# Substitutions in an antibody Fv directed at an archaeal four helix bundle protein

Target, a four helix bundle protein from Candidatus Bathyarchaeota archaeon: MKESEILIKAFKLEAQRKPYERIFIGFKTYTYKEFASLLDNHQKLDKETKKLIQSFLNQALKMFRENEEFRNRMKMLAGVK

Starting Fv: VH: QVQLVQSGAEVKKPGSSVKVSCKASGGSISIDIYSWVRQAPGQGLEWMGWINPDLDTTNYAQKFQGRVIITADESSNTAYMELNSLKSEDTAVYYCAKRNNNIYDDRPFNFLPVLDIWGQGTMVTVSS VL: DIVLTQTPLSLPVSLGDQASISCRSSQSLVDGDGNLFFHWYLQKPGQSPKLLIYKVSNRASGVPDRFSGSGSGTDFTLKISRVEAEDLGVYFCSQSDLSPRLTFGAGTKLELK

Modelled complex:
Amino acid sequence: MKESEILIKAFKLEAQRKPYERIFIGFKTYTYKEFASLLDNHQKLDKETKKLIQSFLNQALKMFRENEEFRNRMKMLAGVK
Amino acid sequence: QVQLVQSGAEVKKPGSSVKVSCKASGGSISIDIYSWVRQAPGQGLEWMGWINPDLDTTNYAQKFQGRVIITADESSNTAYMELNSLKSEDTAVYYCAKRNNNIYDDRPFNFLPVLDIWGQGTMVTVSS
Amino acid sequence: DIVLTQTPLSLPVSLGDQASISCRSSQSLVDGDGNLFFHWYLQKPGQSPKLLIYKVSNRASGVPDRFSGSGSGTDFTLKISRVEAEDLGVYFCSQSDLSPRLTFGAGTKLELK
């Protein structure tokens, strides 16, 4: 499973558990539920929202590669082991 | 270890402009927001605005809207703050600041809008 | 914009004292367990500000456990159980509103009597 797929799966599963937690991206806040919905429908989204999702993934990928605790947590949430 | 190094002190006349640079280097440099905060002598901290270089978007505090221009150059990891139509009350130390990617809590994603990495500050003096 | 009101503005102490600094928000900083975007910064003499406490009660890296933060709603407190010389400086509370605007309190100067 690709790193980005692990991250998206982990986020979506966490969004089911804590749907009203908040995330700050692109000078906006979203609930986890709202952002998970954007991730599900990114093929139909406008150009600016697609850039926002890519910026989120870029930040999350950097964390995944550089922080062992974060990486292990994401793998566990996604059921990769 | 991430460092933010700013350009040197400047003395300016009223009505002129100043452009301060902020270069990020070392460590795990966050790929998101640069913030600019100023501090007049003996006063508190005043947020001026943010840039997200990855999205090429800015947001300015209302007080500075129309006078401040924040830009970034991703190839050099450098942000810039330009303040136009300077007045004596703009005399201050100008700081750039960023979020640290290593701040992590029990959430799966650590995108807190906090300022953990600060530049050394740039004194801008506006006088006749 | 959210206004943060710090008290006191000046706090004279002796080394070894307990210290308490209050910050009140003009509106409730909502919501959820531990998801209040309220922070404390310390600016030591001649230095840039440094993050001390984030999200009400979480100590930043390298911050000793004599620092503790608490609060909810509109009322927030920073406590220092035993003041040391390295703790002297100006403490700022801050909120990073879920919209794109930061605000800071006016600062509390912790200084020797």

The site combines a strand and loop segment around Phe24 and Phe27, a helical face running from Lys51 to Met63, and neighbouring helical residues such as Phe11 and Met74. In the starting design, CDR-H1 and CDR-H2 cover Phe24, Phe27 and the helical face, while CDR-H3 sets H:Phe109 and H:Phe111 against Phe56.

Binder residues carry H: or L: for the heavy or light chain, and target residues have no prefix. Numbering is sequential along each chain, not by an antibody scheme. All structures are predictions, and every outcome is a computational model's assessment of them rather than a measurement. Each variant is built on and compared with the reference, the best design so far.

## The CDR-H3 flank and the surroundings of Phe27

The first variant combines H:Ile33Leu, H:Asp105Tyr, H:Arg107Ser and L:Asp31Tyr, and is superior to the start by the score. Where the arginine only grazes Glu21 and Tyr32, H:Ser107 rests against Glu21 and hydrogen bonds to Tyr32, suggesting that a short polar side chain fits here. L:Tyr31 gains contact with Arg22, H:Leu33 keeps the packing on Phe24 and Phe27, and H:Tyr105 has no stable partner. The contributions cannot be separated, and all four substitutions are carried forward.

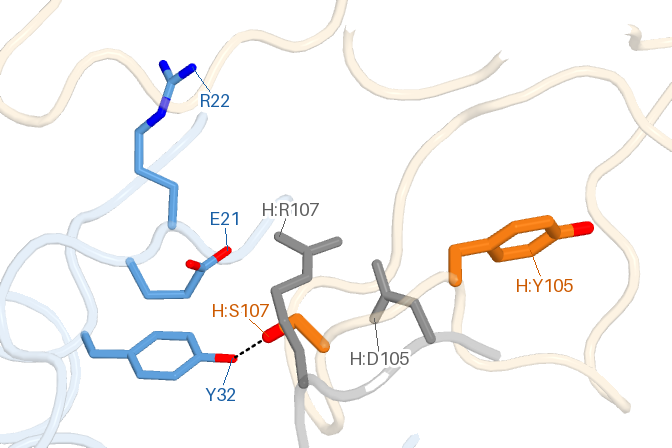
H:Arg107Ser and H:Asp105Tyr, with old side chains in gray, new ones in orange, and target residues Glu21, Arg22 and Tyr32 in blue. Here and below, any dashes link polar atoms that lie close in one sampled model; the description keeps to bonds found in a majority of the models.

H:Ile31Val with H:Asn52Lys is superior by the score and becomes the reference. H:Lys52 exchanges the asparagine's packing on Phe27 for hydrogen bonds to Ser55 and Gln59, plausibly because its length brings a donor to the polar helical face. H:Val31 lies against Asn58 and Gln59, whereas the isoleucine in the preceding reference only brushes Lys62. Either change could account for the gain.

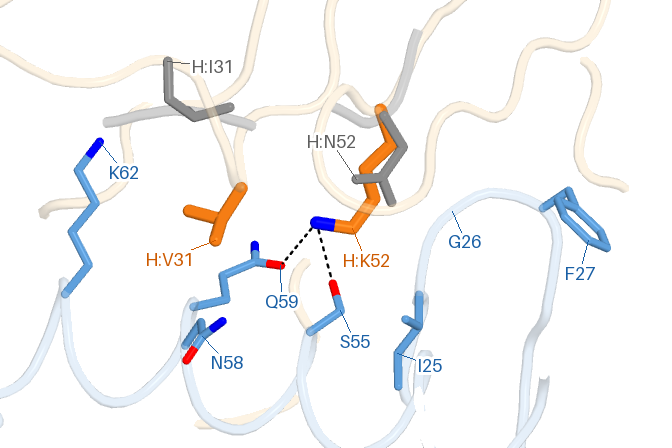
H:Asn52Lys and H:Ile31Val with Phe27, Ser55, Asn58, Gln59 and Lys62.

A variant carrying H:Asn59Pro, L:Tyr31Asn and L:Leu98Asp is superior by the score. H:Pro59 turns a marginal contact with Phe27 into packing, as suits a nonpolar ring beside an aromatic one. The light-chain positions give up faint contacts with Arg22, and H:Leu33 and H:Trp50 recover the packing on Phe24 lost in the previous step. All three substitutions enter the reference.

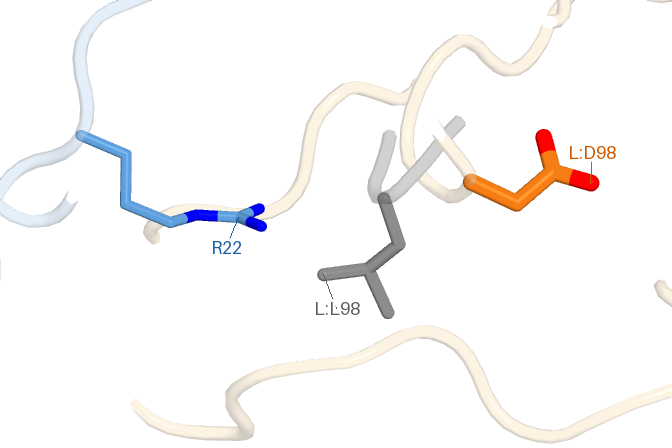
L:Leu98Asp with Arg22.

## CDR-H1, CDR-H2 and the Ser55 helix

Together, H:Ser28Asp, H:Leu33Val, H:Asp54Glu and L:Pro100Leu are far inferior by the score. The shorter H:Val33 leaves Phe24 and scarcely reaches Phe27, and H:Asp28 lacks the serine's backbone hydrogen bond to Lys62. H:Glu54 preserves the bonds to Ser55 and Asn58. L:Leu100 gains packing on Phe24 and Phe27, which apparently does not make up for the heavy-chain losses.

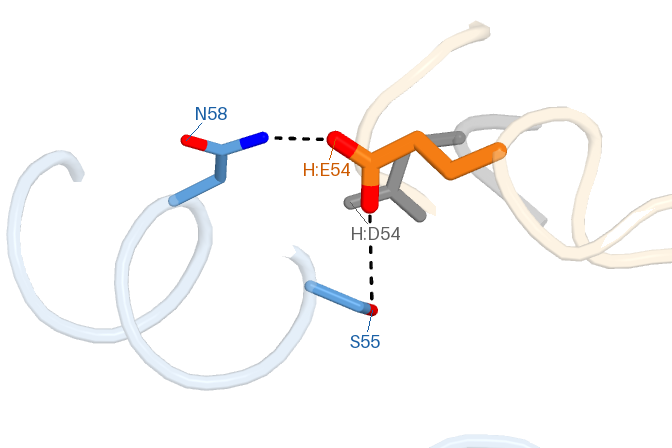
H:Asp54Glu with Ser55 and Asn58.

The combination of H:Lys52Phe, H:Leu55Gln, H:Pro59Asn and H:Arg99His is inferior by a wide margin. In the reference, the three CDR-H2 residues all touch Phe27, and H:Lys52 also bonds to Ser55. The variant cannot be placed reliably on the target, so there are no new contacts to explain the result.

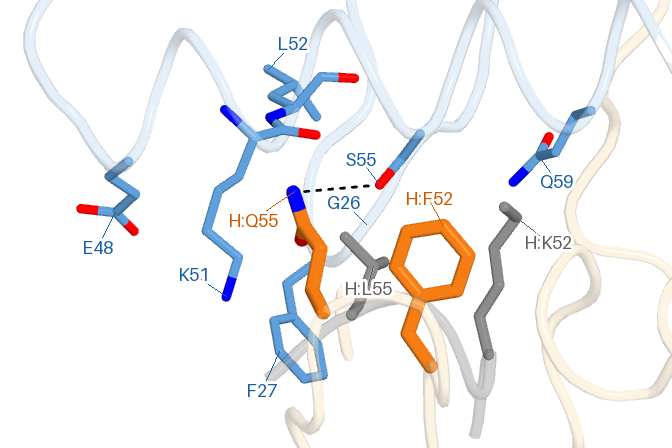
H:Leu55Gln and H:Lys52Phe with Gly26, Phe27, Lys51 and Ser55.

With H:Asp32Ala, H:Asp54Gln and L:Phe37Leu, the design is inferior by the score. Alanine removes the salt bridge to Lys62. H:Gln54 still bonds to Asn58, but neither it nor H:Lys52 bonds to Ser55 any longer. Because L:Leu37 retains the contacts with Arg22 and Thr29, the polar losses along the helix are the likelier cause.

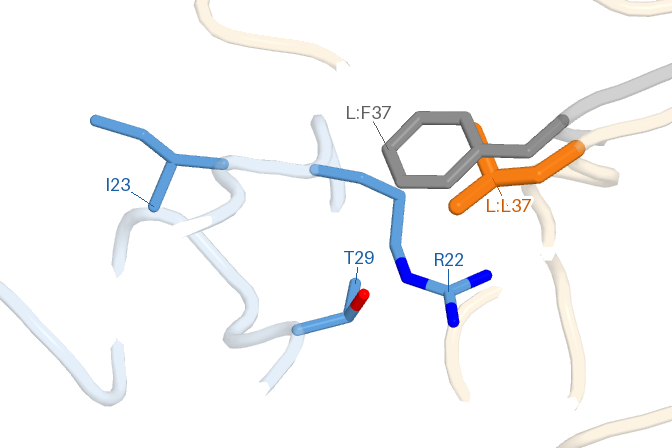
L:Phe37Leu with Arg22, Ile23 and Thr29.

H:Val31Ile, H:Lys52Asn, H:Pro113Lys and L:Asn35Ile yield a markedly inferior variant. H:Ile31 loses Asn58 and Lys62, while H:Asn52 holds the Ser55 side chain but not its backbone. L:Ile35 gives up the contacts with Glu21 and Arg22. H:Lys113 still meets Phe24, although a charge beside that ring may be costly.

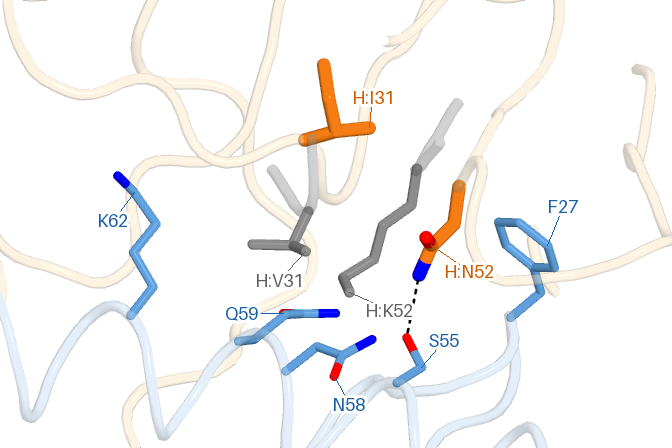
H:Lys52Asn and H:Val31Ile with Phe27, Ser55, Asn58 and Lys62.

The pair H:Leu55Ile and H:Pro59Asn is far inferior by the score. The β-branched H:Ile55 keeps Ser55 but moves from Gly26 and Phe27 to Lys51, and H:Lys52 loses its bond to the Ser55 backbone. H:Asn59 still touches Phe27. One interpretation is that the proline helps hold the shape of CDR-H2, beyond making its own contact.

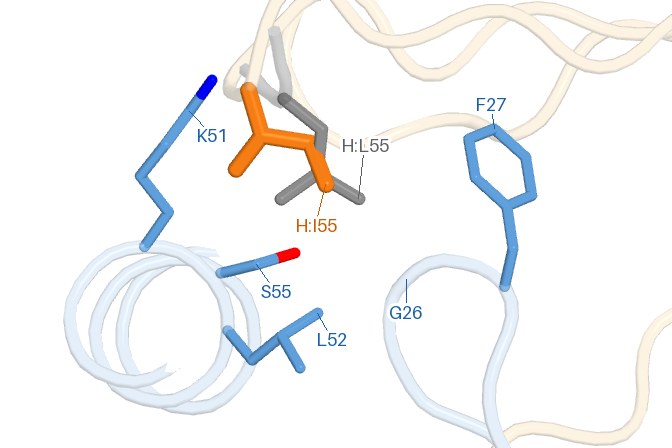
H:Leu55Ile with Gly26, Phe27, Lys51 and Ser55.

## CDR-H3 around Phe56 and Tyr32

Introducing H:Asn101Tyr, H:Phe111Leu and L:Pro100Glu makes the design greatly inferior by the score. H:Leu111 keeps the backbone pairing with Phe24 but no longer reaches Phe56 or Ala60. H:Tyr101 maintains the contacts with Gln59 and Met63, and L:Glu100 settles against Phe27. An underfilled hydrophobic site at H:111 is a reasonable, though unisolated, explanation.

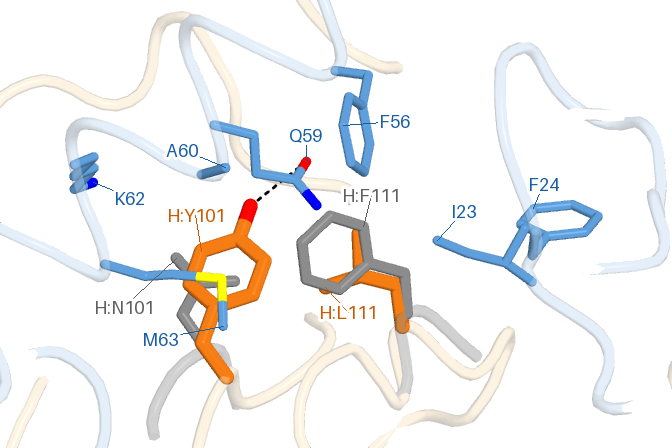
H:Phe111Leu and H:Asn101Tyr with Phe24, Phe56, Gln59, Ala60 and Met63.

The variant with H:Pro59Lys, H:Ser107Asp and H:Pro113Phe is inferior to the reference. H:Asp107 retains the hydrogen bond to Tyr32 but brings a negative charge close to Glu21, where repulsion is likely. The residues replacing the prolines still meet Phe27 and Phe24, respectively, yet H:Leu33 loses both rings, perhaps through crowding.

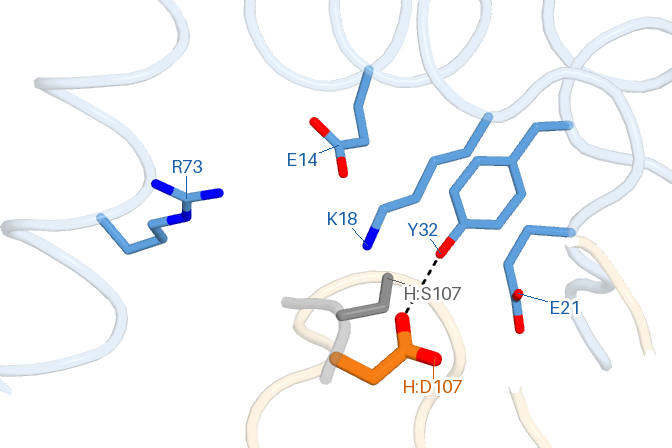
H:Ser107Asp with Lys18, Glu21 and Tyr32.

H:Arg99Gly, H:Asp106Thr, H:Phe109Pro and H:Phe111Leu are jointly far inferior by the score. H:Pro109 stays on Phe56 and picks up Ala60 and Phe70, but forfeits Ala10, Phe11, Met74 and the backbone bond to Tyr32. H:Leu111 loses much of its packing and its pairing with Phe24, and H:Thr106 lacks the backbone bond to Lys18. H:Arg99 has little contact to lose, so removing the aromatic rings probably matters more.

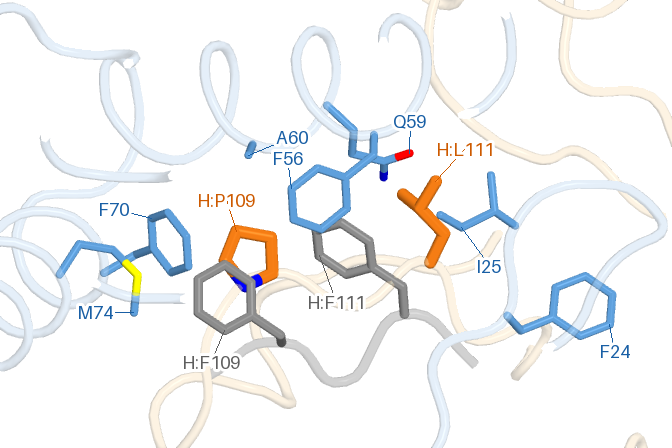
H:Phe109Pro and H:Phe111Leu with Phe24, Phe56, Ala60, Phe70 and Met74.

## Heavy-chain contacts with Phe24, Phe27 and Asn58

Combining H:Leu33Val with H:Pro59Asn gives a design that is inferior by the score. Neither new residue holds a stable contact, whereas the leucine covers Phe24 and Phe27 and the proline covers Phe27. H:Trp50 also slips off Phe24. This aromatic patch appears to need nonpolar partners with sufficient reach.

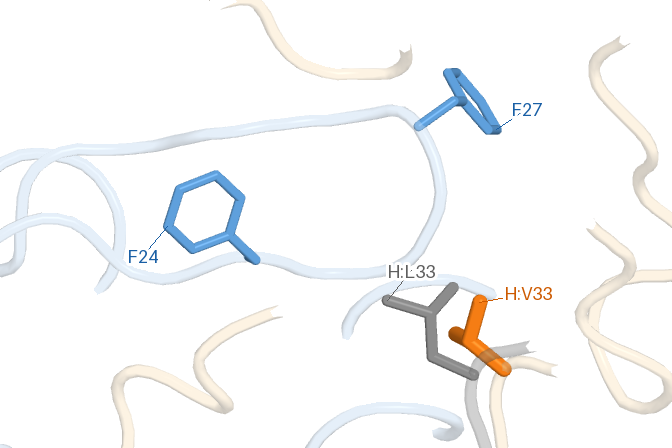
H:Leu33Val with Phe24 and Phe27.

H:Asp54Arg plus L:Val30Ala is inferior by the score. The aspartate's hydrogen bonds to Ser55 and Asn58 give way to a glancing contact with Asn58, and neighbouring H:Leu55 loses Gly26 and Ser55. L:30 only skims Arg22 in either form, which points to the long, positively charged arginine as the probable cause.

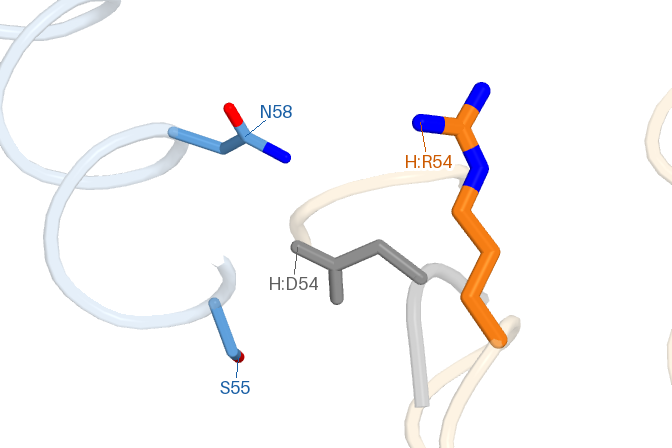
H:Asp54Arg with Ser55 and Asn58.

## The Arg22 strand and the Arg73 helix

The light-chain substitutions L:Asp33Leu and L:Leu36Ala leave the score essentially unchanged and are not retained. L:33 loses a faint contact with Tyr20, and L:36 remains at the fringe of Arg22. Both side chains seem peripheral to the interface.

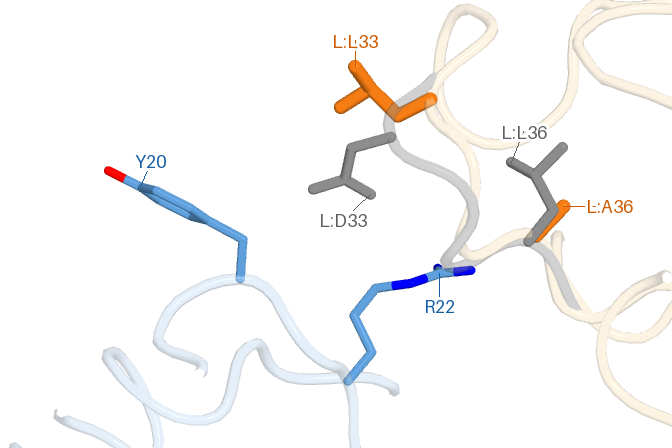
L:Leu36Ala and L:Asp33Leu with Tyr20 and Arg22.

A variant bearing H:Tyr104Asp, H:Tyr105Phe and L:Asn31Tyr is about level with the reference, which stays in place. H:Asp104 gives up the tyrosine's packing on Phe70, H:Phe105 gains a backbone hydrogen bond to Arg73, and L:31 has no stable partner in either form. The loss and gain may cancel, or both may be minor.

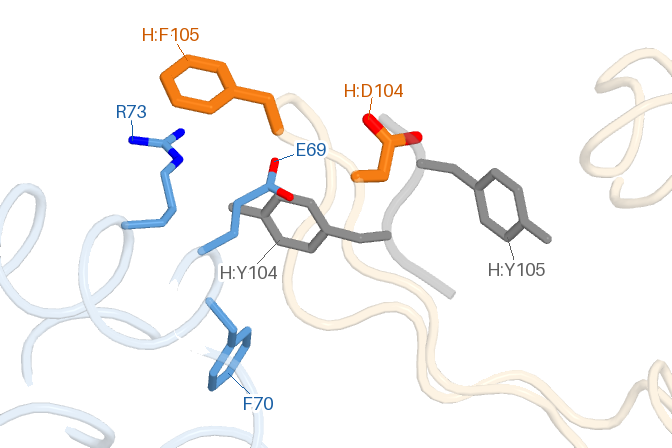
H:Tyr104Asp and H:Tyr105Phe with Glu69, Phe70 and Arg73.

With H:Asp32Gln, H:Trp50Tyr, H:Pro108Gln and L:Phe37Tyr, the design is far inferior by the score. The Lys62 salt bridge disappears, the smaller H:Tyr50 covers Phe27 but not Phe24, and H:Gln108 trades packing on Met74 for a hydrogen bond to Arg73. L:Tyr37 shifts from Thr29 to Phe24. The penalty may be spread over several of these changes.

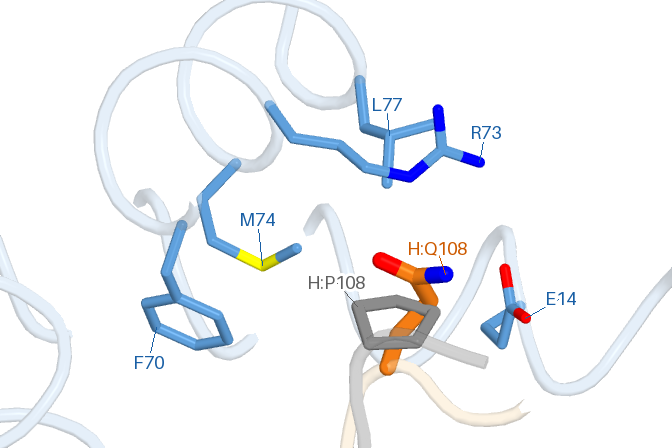
H:Pro108Gln with Phe70, Arg73, Met74 and Leu77.

## CDR-H2 and CDR-L3

H:Leu55Ile, L:Leu36Gln and L:Asp97Glu give a variant comparable to the reference by the score, and it is not adopted. H:Ile55 loses Gly26 but keeps Phe27 and Ser55, L:Glu97 preserves the salt bridge to Arg22, and L:Gln36 remains marginal. Since isoleucine is tolerated here, the earlier penalty for H:Leu55Ile with H:Pro59Asn more likely reflects the missing proline or the combination.

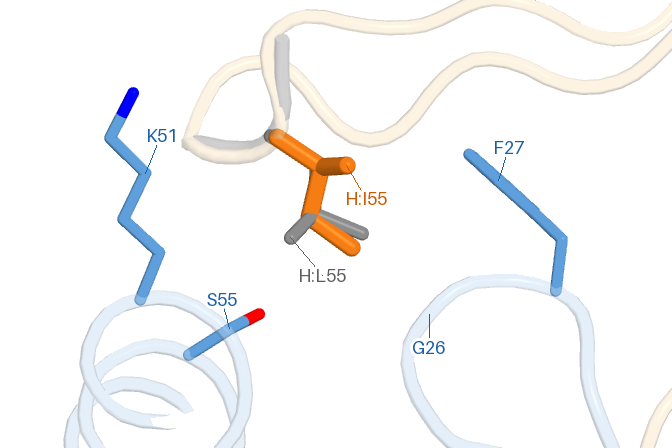
H:Leu55Ile with Gly26, Phe27, Lys51 and Ser55.

The set H:Lys52Phe, H:Asn101Ala, H:Asn110Gln and L:Pro100Leu is strongly inferior by the score. H:Phe52 lies against Gly26, Phe27 and Gln59, but its ring cannot replace the lysine's hydrogen bonds to Ser55. H:Ala101 loses the bond to Gln59. H:Gln110 forms new hydrogen bonds with Glu21, Arg22, Phe24 and Tyr32, and L:Leu100 covers Phe24 and Phe27, while H:Leu33 and H:Trp50 leave Phe24. The added contacts apparently do not repay the lost ones.

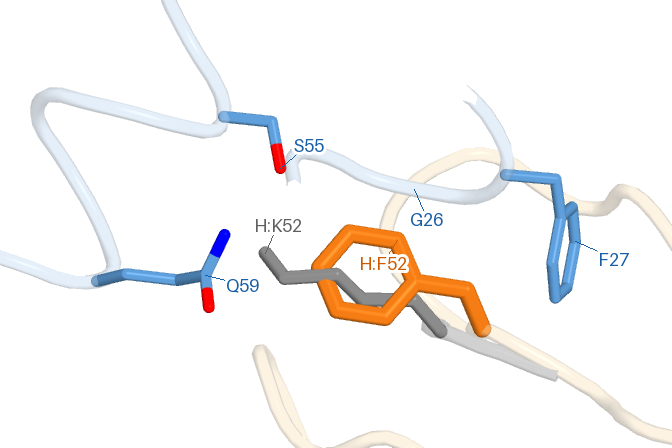
H:Lys52Phe with Gly26, Phe27, Ser55 and Gln59.

## The interface as a whole

The best design is the third variant, which is far superior to the start by the score and has a confidently predicted interface. It differs from the start by H:Ile31Val, H:Ile33Leu, H:Asn52Lys, H:Asn59Pro, H:Asp105Tyr, H:Arg107Ser, L:Asp31Asn and L:Leu98Asp.

Final Fv: VH: QVQLVQSGAEVKKPGSSVKVSCKASGGSISVDLYSWVRQAPGQGLEWMGWIKPDLDTTPYAQKFQGRVIITADESSNTAYMELNSLKSEDTAVYYCAKRNNNIYYDSPFNFLPVLDIWGQGTMVTVSS VL: DIVLTQTPLSLPVSLGDQASISCRSSQSLVNGDGNLFFHWYLQKPGQSPKLLIYKVSNRASGVPDRFSGSGSGTDFTLKISRVEAEDLGVYFCSQSDDSPRLTFGAGTKLELK

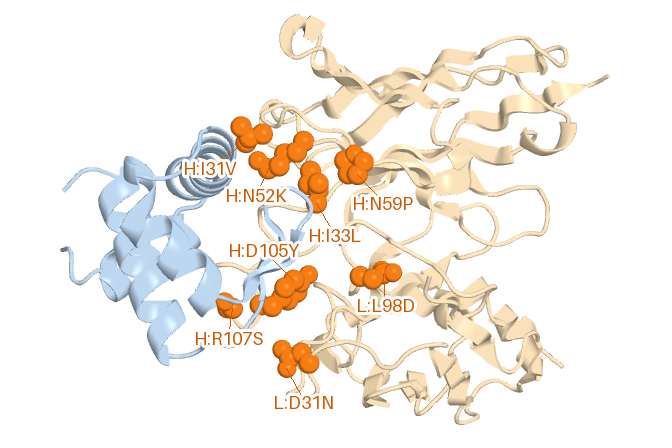
The final complex, with the target in pale blue, the binder in pale orange and side chains that differ from the start as orange spheres.

Because no substitution is tested alone, preferences at single positions are inferences. The predictions favor phenylalanines at H:109 and H:111 to fill the hydrophobic surface around Phe56, and nonpolar cover for Phe24 and Phe27 from H:Leu33, H:Trp50, H:Pro59 and H:Pro113, with leucine or isoleucine at H:55. Along the helix they favor polar partners: H:Lys52 and H:Asp54 for Ser55, H:Asn101 for Gln59, and H:Asp32 opposite Lys62. A small neutral hydrogen-bonding residue suits H:107, and either acidic residue at L:97 pairs with Arg22.

The predictions tolerate the changes tried at L:31, L:33, L:36, H:104 and H:105. They disfavor shrinking the hydrophobic anchors, replacing H:Pro59 or L:Pro100, removing the charges that face the helix, and placing an acid beside Glu21, even when such variants gain contacts elsewhere.